Scientist: The binder covers a patch of helices and loops on a YqcC-like domain-containing protein from Chromatiales, with aromatic side chains flanked by acidic ones. These are the sequences.

Target: MENVRPSTDQMLRQLEHIAHEMQQAGLWSDERPSEEALASPNPFCFDTLAFEEWLQWKFLPQMRELLEQFGTPPENCSMAPLAEHQFLELEEDTDRLLAEITEFDNLAWHFFNAR

Starting nanobody: QVQLVESGGGSVQAGGSLRLSCAASGSTSNIFIKAWFRQAPGKGREGVAVIIFLTDYMDAVKGRFTISQDNAKNTLYLQMNSLKPEDTAMYYCAAGTGLPARGASIGGGRMDYWGQGTQVTVSS

Here is the predicted structure of the unmutated complex.
Amino acid sequence: MENVRPSTDQMLRQLEHIAHEMQQAGLWSDERPSEEALASPNPFCFDTLAFEEWLQWKFLPQMRELLEQFGTPPENCSMAPLAEHQFLELEEDTDRLLAEITEFDNLAWHFFNAR
Amino acid sequence: QVQLVESGGGSVQAGGSLRLSCAASGSTSNIFIKAWFRQAPGKGREGVAVIIFLTDYMDAVKGRFTISQDNAKNTLYLQMNSLKPEDTAMYYCAAGTGLPARGASIGGGRMDYWGQGTQVTVSS
Repeated sequence: MENVRPSTDQMLRQLEHIAHEMQQAGLWSDERPSEEALASPNPFCFDTLAFEEWLQWKFLPQMRELLEQFGTPPENCSMAPLAEHQFLELEEDTDRLLAEITEFDNLAWHFFNAR
Repeated sequence: QVQLVESGGGSVQAGGSLRLSCAASGSTSNIFIKAWFRQAPGKGREGVAVIIFLTDYMDAVKGRFTISQDNAKNTLYLQMNSLKPEDTAMYYCAAGTGLPARGASIGGGRMDYWGQGTQVTVSS
């Protein structure tokens, strides 16, 4: 039973696990998205970034900052269903990455909704 | 099918506040992206605020607008403070099931469901 609230360090390490599995799956890019894609007038560049680009260039940095600065908690701690849906379209093997995203959802639920 | 219905629009003096609501009904379990858009007369529709696990905002509204949701009520909100005449627009609630596939076209119109819109008018 895992109802102990994770520490900030545990949350940050889980983000590192996600980044690691993105690299292992071949979904991590050394090249920043184009300035046109990142300059989208829409929030999160959700009209110009594929899910894995959003994950690498928006989600991971912003979640790290939120955790380090004790920012406003997200209202929804359920990223794994979206990730599973998006990964069905990919040729890459994303099983381990999805497992790490699922674990992040579980940790985030306990971290942000501490009893 | 998902149906979205906005409310809370109206007229307000500059500096005022409004809270928009968007009630969702139908099969909402596959909705992962929730957003507010706006469109002023003669302009394109632009994203104002979005929730994809985290929230984000267009630069012009950061610090003034807050997107939030009440999952128990299937309702999305936009709290609009310090309103300016340039915020005058038709505001739309939108919901999506995913981000674009790799290599898909870039641009608006990617949300799967849209409300009818609610008018916000900010006078000097």

How do they meet?

Colleague: Numbering sequentially along each chain, the binder's CDR2 lies against target Phe44, Trp54 and Phe59, and CDR3 against Phe46, Phe51 and Glu52. CDR1 and the framework also make contact. All structures and outcomes here are computed, with no measured affinity behind them.

Scientist: What does Leu54→Val + Leu99→Ala do to the binder?

Colleague: It ranks far lower than the start, with no reliable pose. Leu54 in CDR2 normally nestles among target Phe44, Phe59, Gln62, Met63 and Pro74, while Leu99 in CDR3 meets Phe46, Phe51 and Trp54. Shortening both probably leaves these largely hydrophobic sites underfilled.

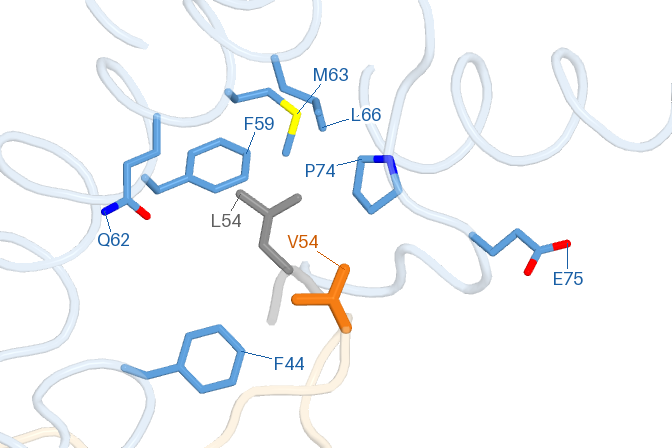
Leu54→Val near target Phe44, Phe59 and Met63, with the old side chain gray, the new one orange and target residues blue. Throughout, dashed lines are the polar contacts of just the one model drawn; only those that persist from model to model count as bonds in the text.

Scientist: And Phe53→Ala + Ser105→Val + Ile106→Val + Gly108→Asn?

Colleague: This ranks far higher and becomes the best design so far. In CDR2, Phe53 presses against target Phe59, Met63, Pro74 and their neighbours, whereas alanine only grazes the site. In CDR3, Val105 takes over Ile106's packing against target Thr48, Val106 forms a backbone hydrogen bond with Asp47, and Asn108 makes light contact. Binder Arg110 also gains a salt bridge to target Glu89. Losing the ring may let the loops settle better, but no single change can be credited.

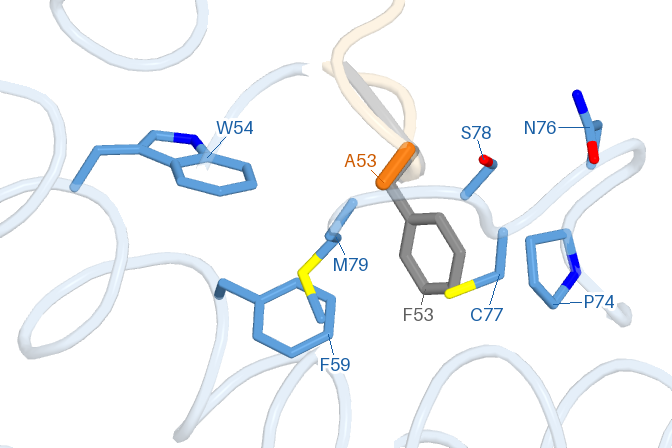
Phe53→Ala beside target Phe59, Pro74 and Met79.

Scientist: Building on that, what about Tyr57→Phe + Gly98→Leu + Ala101→Pro + Gly109→Arg?

Colleague: A much weaker binder is expected, and its placement is uncertain. Tyr57 in CDR2 and the three CDR3 residues only brush the target beforehand. Large side chains replacing two glycines could crowd or strain CDR3.

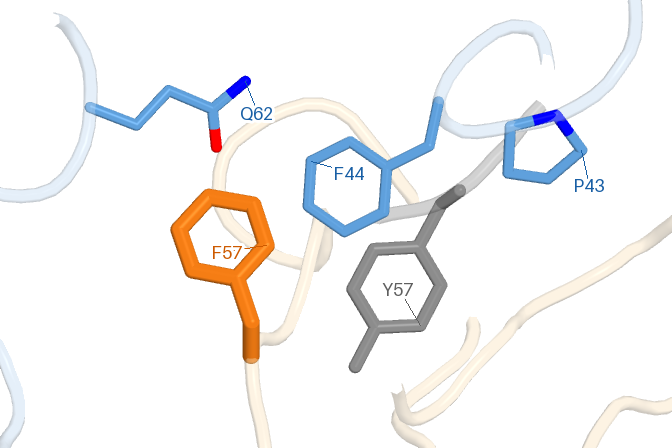
Tyr57→Phe near target Pro43 and Phe44, with the variant laid onto the earlier design's pose.

Scientist: How does Ala53→Leu + Asp56→Tyr + Asn108→Phe + Gly109→Thr fare?

Colleague: It ranks far lower, without a dependable pose. All four side chains grow, and the change in CDR2 at Asp56 removes the group that hydrogen-bonds to the backbone of target Phe44. Either crowding or that loss could matter.

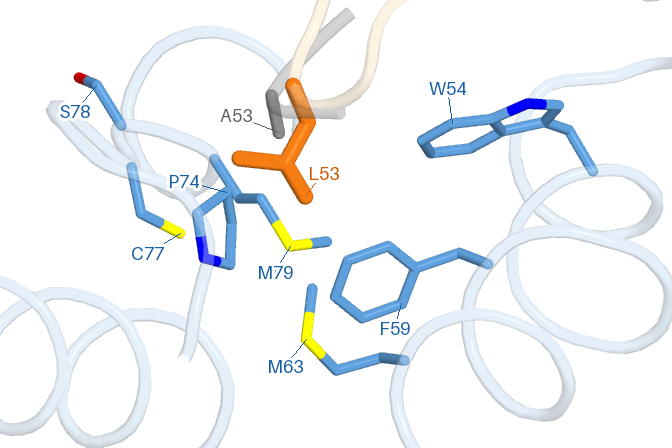
Ala53→Leu among target Trp54, Phe59 and Met79.

Scientist: What about Leu99→Ile + Ala104→Gly, both in CDR3?

Colleague: The variant is expected to bind much more weakly. Ile99 leaves leucine's aromatic site for target His85, while Gly104 barely reaches the target. The Asp47 hydrogen bond and Glu89 salt bridge vanish too. Isoleucine branches closer to the backbone, which may not suit this loop.

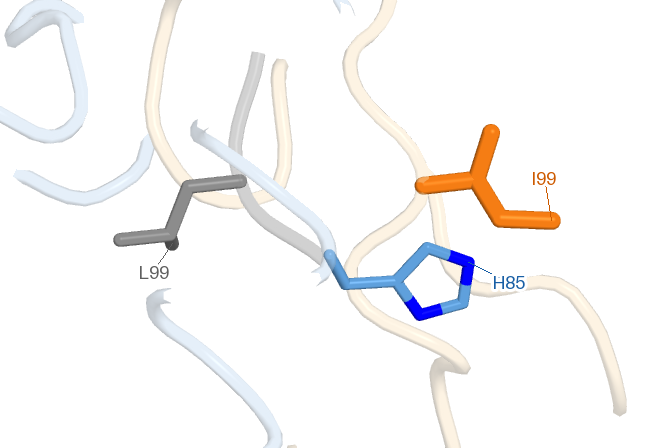
Leu99→Ile near target His85, with the old binder laid onto the new pose.

Scientist: And Leu99→Ile + Arg102→Lys?

Colleague: That also ranks far lower. Ile99 keeps target Phe51 and Trp54 but loses Phe46, Ala50 and the backbone hydrogen bond to Gln86. Lys102 rests against target Ala50 without arginine's salt bridge to Glu52. Keeping hydrophobicity and charge seems insufficient when shape and reach differ.

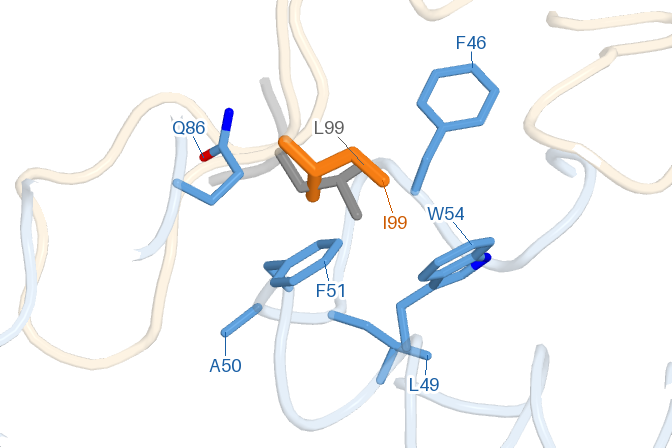
Leu99→Ile beside target Phe46, Phe51 and Trp54.

Scientist: What happens with Leu54→Ile + Tyr57→Phe + Thr97→Ser + Arg102→Trp?

Colleague: It ranks far below the best design so far, and no convincing pose emerges. Tryptophan cannot form the salt bridge to target Glu52, and isoleucine reshapes a well-packed CDR2 residue. Those seem likelier causes than trimming the lightly touching Tyr57 or CDR3's Thr97.

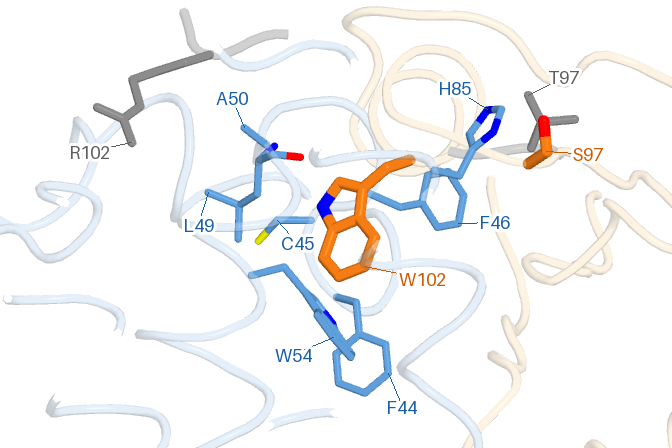
Arg102→Trp and Thr97→Ser with target Phe46, Trp54 and His85, the variant laid onto the earlier design's pose.

Scientist: What of Met58→Ala + Ala101→Pro?

Colleague: This ranks higher, and both changes are carried forward. Position 58 in CDR2 still skims target Pro41 and Pro43, and position 101 still skims Ala50. Binder Arg102, however, adds packing and a salt bridge with target Glu53. Proline may stiffen CDR3 in a way that positions its arginine neighbour, though its effect isn't isolated.

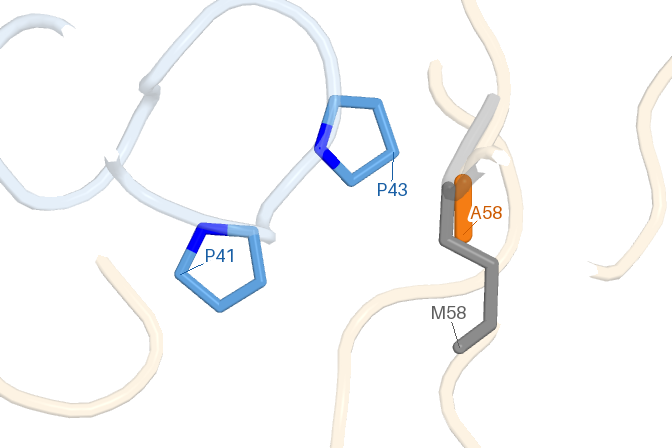
Met58→Ala beside target Pro41 and Pro43.

Scientist: From there, how about Phe32→Ile + Ala53→Gly + Ala58→Leu + Pro100→Leu?

Colleague: Expected binding is far weaker, with no trustworthy pose. The variant gives up the CDR1 ring lying on target Pro81, Leu82 and His85, and the CDR3 proline against Phe46 and Asp47. Lost packing and looser loops are plausible reasons.

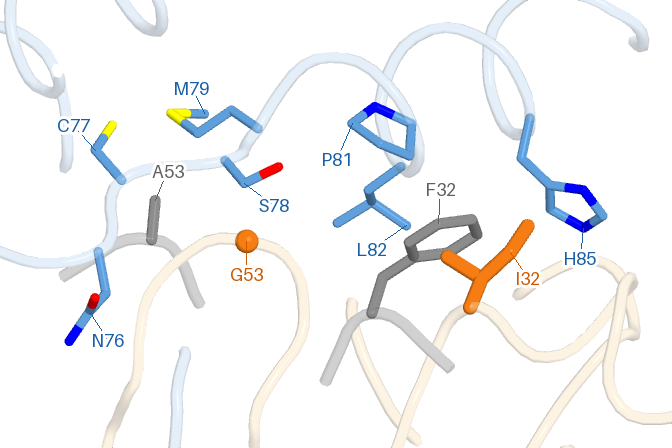
Ala53→Gly and Phe32→Ile near target Met79, Pro81 and Leu82.

Scientist: And Leu99→Tyr + Pro101→Tyr?

Colleague: The pair ranks much lower. Tyr99 retains leucine's packing partners, adds target Leu82 and hydrogen-bonds to the Phe44 backbone, while Tyr101 touches only lightly. Elsewhere, binder Phe32 loses target His85, Pro100 loses Asp47, and framework Gln69 loses its hydrogen bond to Glu75. Extra contacts at one position may come at the expense of the wider fit.

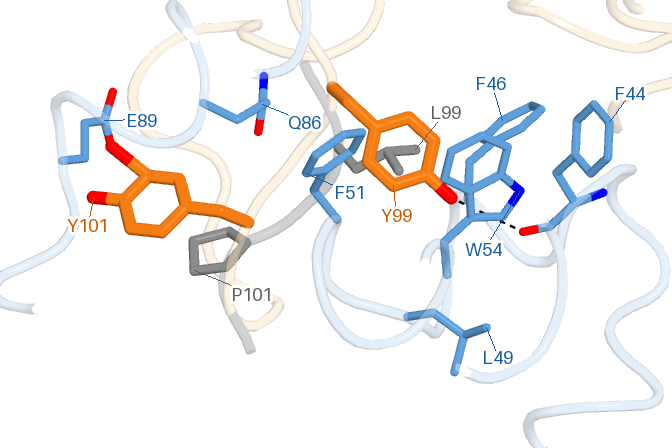
Leu99→Tyr and Pro101→Tyr near target Phe44, Phe46 and Gln86.

Scientist: What does Leu54→Ile + Val106→Thr give?

Colleague: A far weaker binder, by prediction. Thr106 preserves the backbone bond to target Asp47. Ile54 keeps Phe44 and Phe59 and gains Trp54, but lets go of Gln62, Met63 and Pro74. That suggests leucine's shape matters for spanning this site.

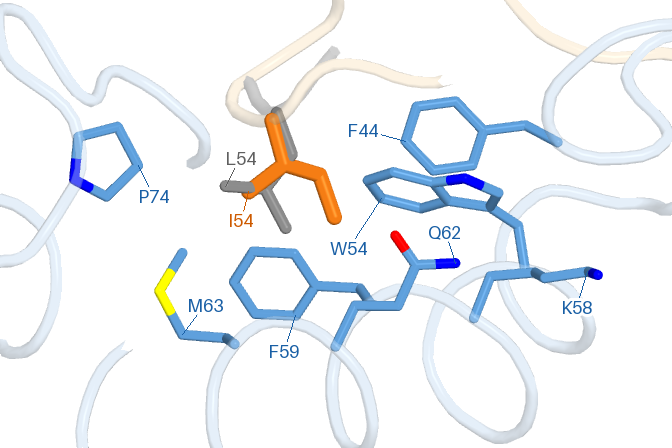
Leu54→Ile among target Phe44, Trp54 and Phe59.

Scientist: How about Pro100→Gly + Arg102→Pro?

Colleague: It ranks far lower. Gly100 has none of proline's steady contact with target Phe46 and Asp47, and Pro102 cannot pair with Glu52 or Glu53. Binder Val106 loses its backbone bond as well, so CDR3 probably sits less securely.

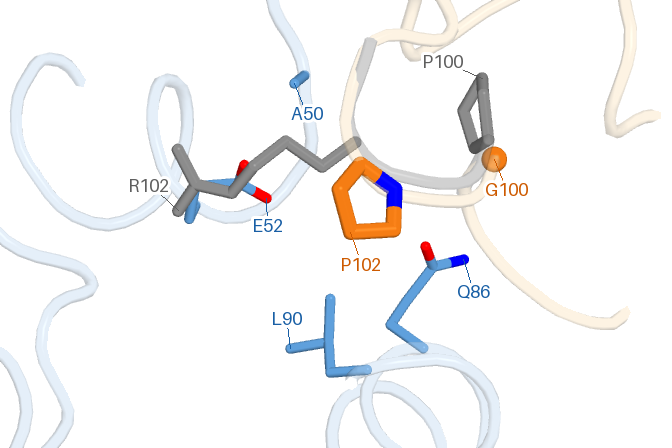
Arg102→Pro and Pro100→Gly near target Ala50 and Glu52, with the old binder laid onto the new pose.

Scientist: And in CDR2, Asp56→Asn + Tyr57→Arg?

Colleague: Much weaker binding is expected. Neither new residue holds steady contact, so Asp56's packing on target Pro43 and Phe44 and its hydrogen bond disappear. Asparagine is similar in size, but perhaps the carboxylate is the better acceptor here, or the arginine disturbs the loop.

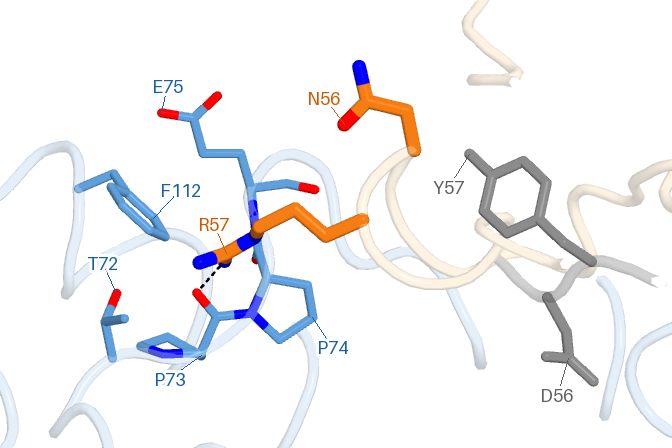
Asp56→Asn and Tyr57→Arg with target Pro74 and Glu75, the old binder laid onto the new pose.

Scientist: What comes of Ala53→Gly + Leu99→Glu?

Colleague: The variant ranks far lower, and the binder shifts. Gly53 skims fewer target residues, and Glu99 abandons the aromatic site, only brushing His85. Burying a charge among those rings would be costly, which may explain the move.

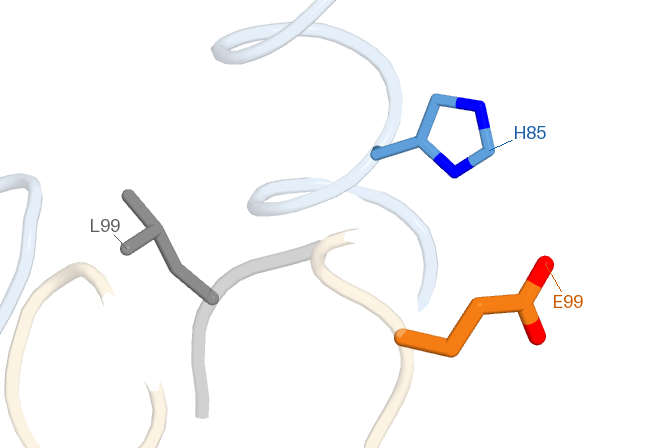
Leu99→Glu near target His85, with the old binder laid onto the new pose.

Scientist: And Leu54→Ala + Asn108→Tyr?

Colleague: This one is expected to be a much weaker binder. Ala54 reaches target Phe44 and Pro74 but no longer Phe59, Gln62 or Met63, and Tyr108 merely grazes Asp47. Binder Arg102 also loses target Glu53. An underfilled CDR2 site is a likely contributor.

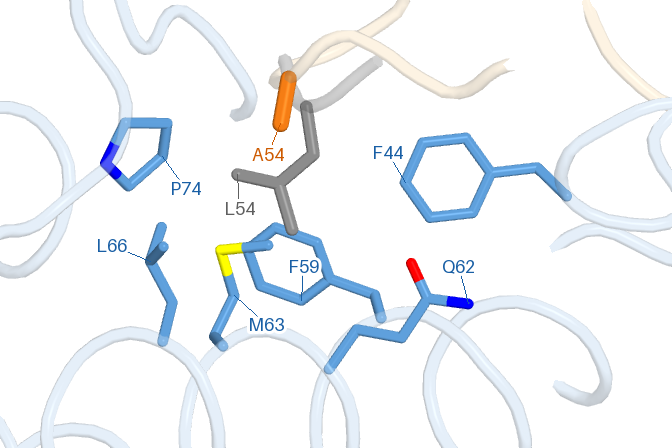
Leu54→Ala beside target Phe44, Phe59 and Pro74.

Scientist: What about Thr55→Ser + Gly98→Ser?

Colleague: It ranks lower. Position 55 in CDR2 keeps its faint contact with target Phe44 and Gln62, and Ser98 adds a touch of His85 to glycine's Leu82 and Gln86. The contacts don't explain the drop.

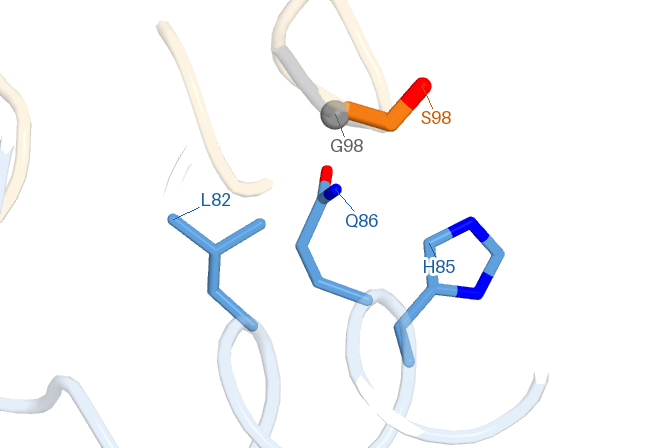
Gly98→Ser near target Leu82, His85 and Gln86.

Scientist: How does Ala104→Glu + Gly107→Pro do?

Colleague: It is expected to be a stronger binder and becomes the best design so far. Position 104 remains at the fringe of target Asp47 and Thr48, and position 107 has no steady contact before or after. Contacts offer no explanation, though proline might steady CDR3.

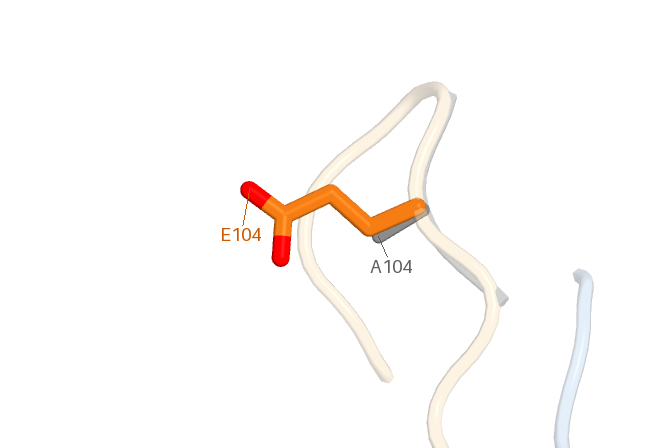
Ala104→Glu, with no target residue close enough to be drawn.

Scientist: And Ala53→Arg + Tyr57→Trp + Gly98→Leu + Pro100→Ile?

Colleague: That ranks far lower and has no reliable pose. It puts a long, charged side chain by target Phe59 and Met79, enlarges two lightly touching residues, and replaces the proline against Phe46. Crowding is plausible, but the causes can't be separated.

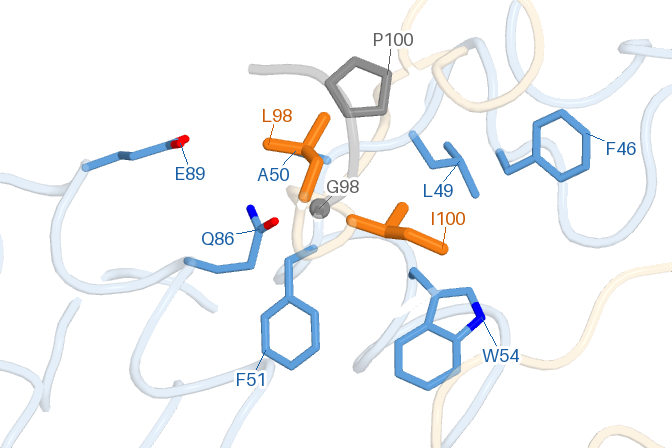
Pro100→Ile and Gly98→Leu near target Phe46 and Gln86, with the variant laid onto the earlier design's pose.

Scientist: Which design is best overall?

Colleague: The one carrying Phe53→Ala + Met58→Ala + Ala101→Pro + Ala104→Glu + Ser105→Val + Ile106→Val + Gly107→Pro + Gly108→Asn. It ranks far higher than the start, and its interface is predicted with confidence.

Its sequence is: QVQLVESGGGSVQAGGSLRLSCAASGSTSNIFIKAWFRQAPGKGREGVAVIIALTDYADAVKGRFTISQDNAKNTLYLQMNSLKPEDTAMYYCAAGTGLPPRGEVVPNGRMDYWGQGTQVTVSS

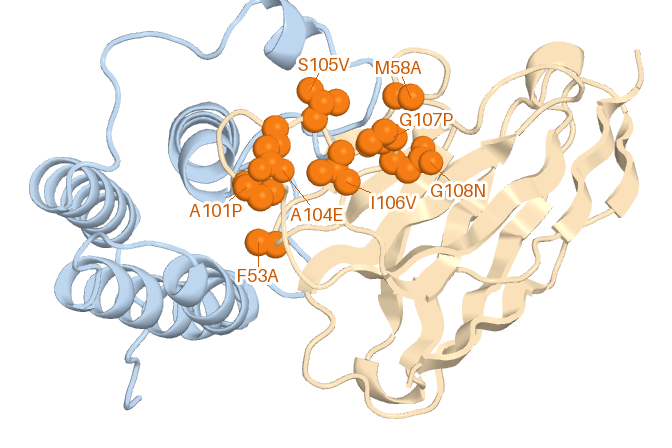
The whole final complex, with the target pale blue, the binder pale orange and side chains that differ from the start as orange spheres.

Scientist: So what does this target want from a binder?

Colleague: The predictions favor two leucines: binder Leu54 against target Phe44, Phe59 and Met63, and Leu99 against Phe46, Phe51 and Trp54. Around them, binder Phe32 covers target Pro81 and Leu82, while Pro100 and framework Phe37 meet Phe46. The favored polar links join binder Asp56 to the target's Phe44 backbone, Val106's backbone to Asp47, and Arg102 and Arg110 to Glu52 and Glu89.

They also favor alanine at binder position 53, and the gains come with changes at the interface's edge, including prolines at 101 and 107. They argue against replacing either leucine, even with isoleucine, giving up Asp56 or Arg102, or adding bulk at Gly98 or Gly109. Since every variant combines changes, these preferences for single positions remain inferences.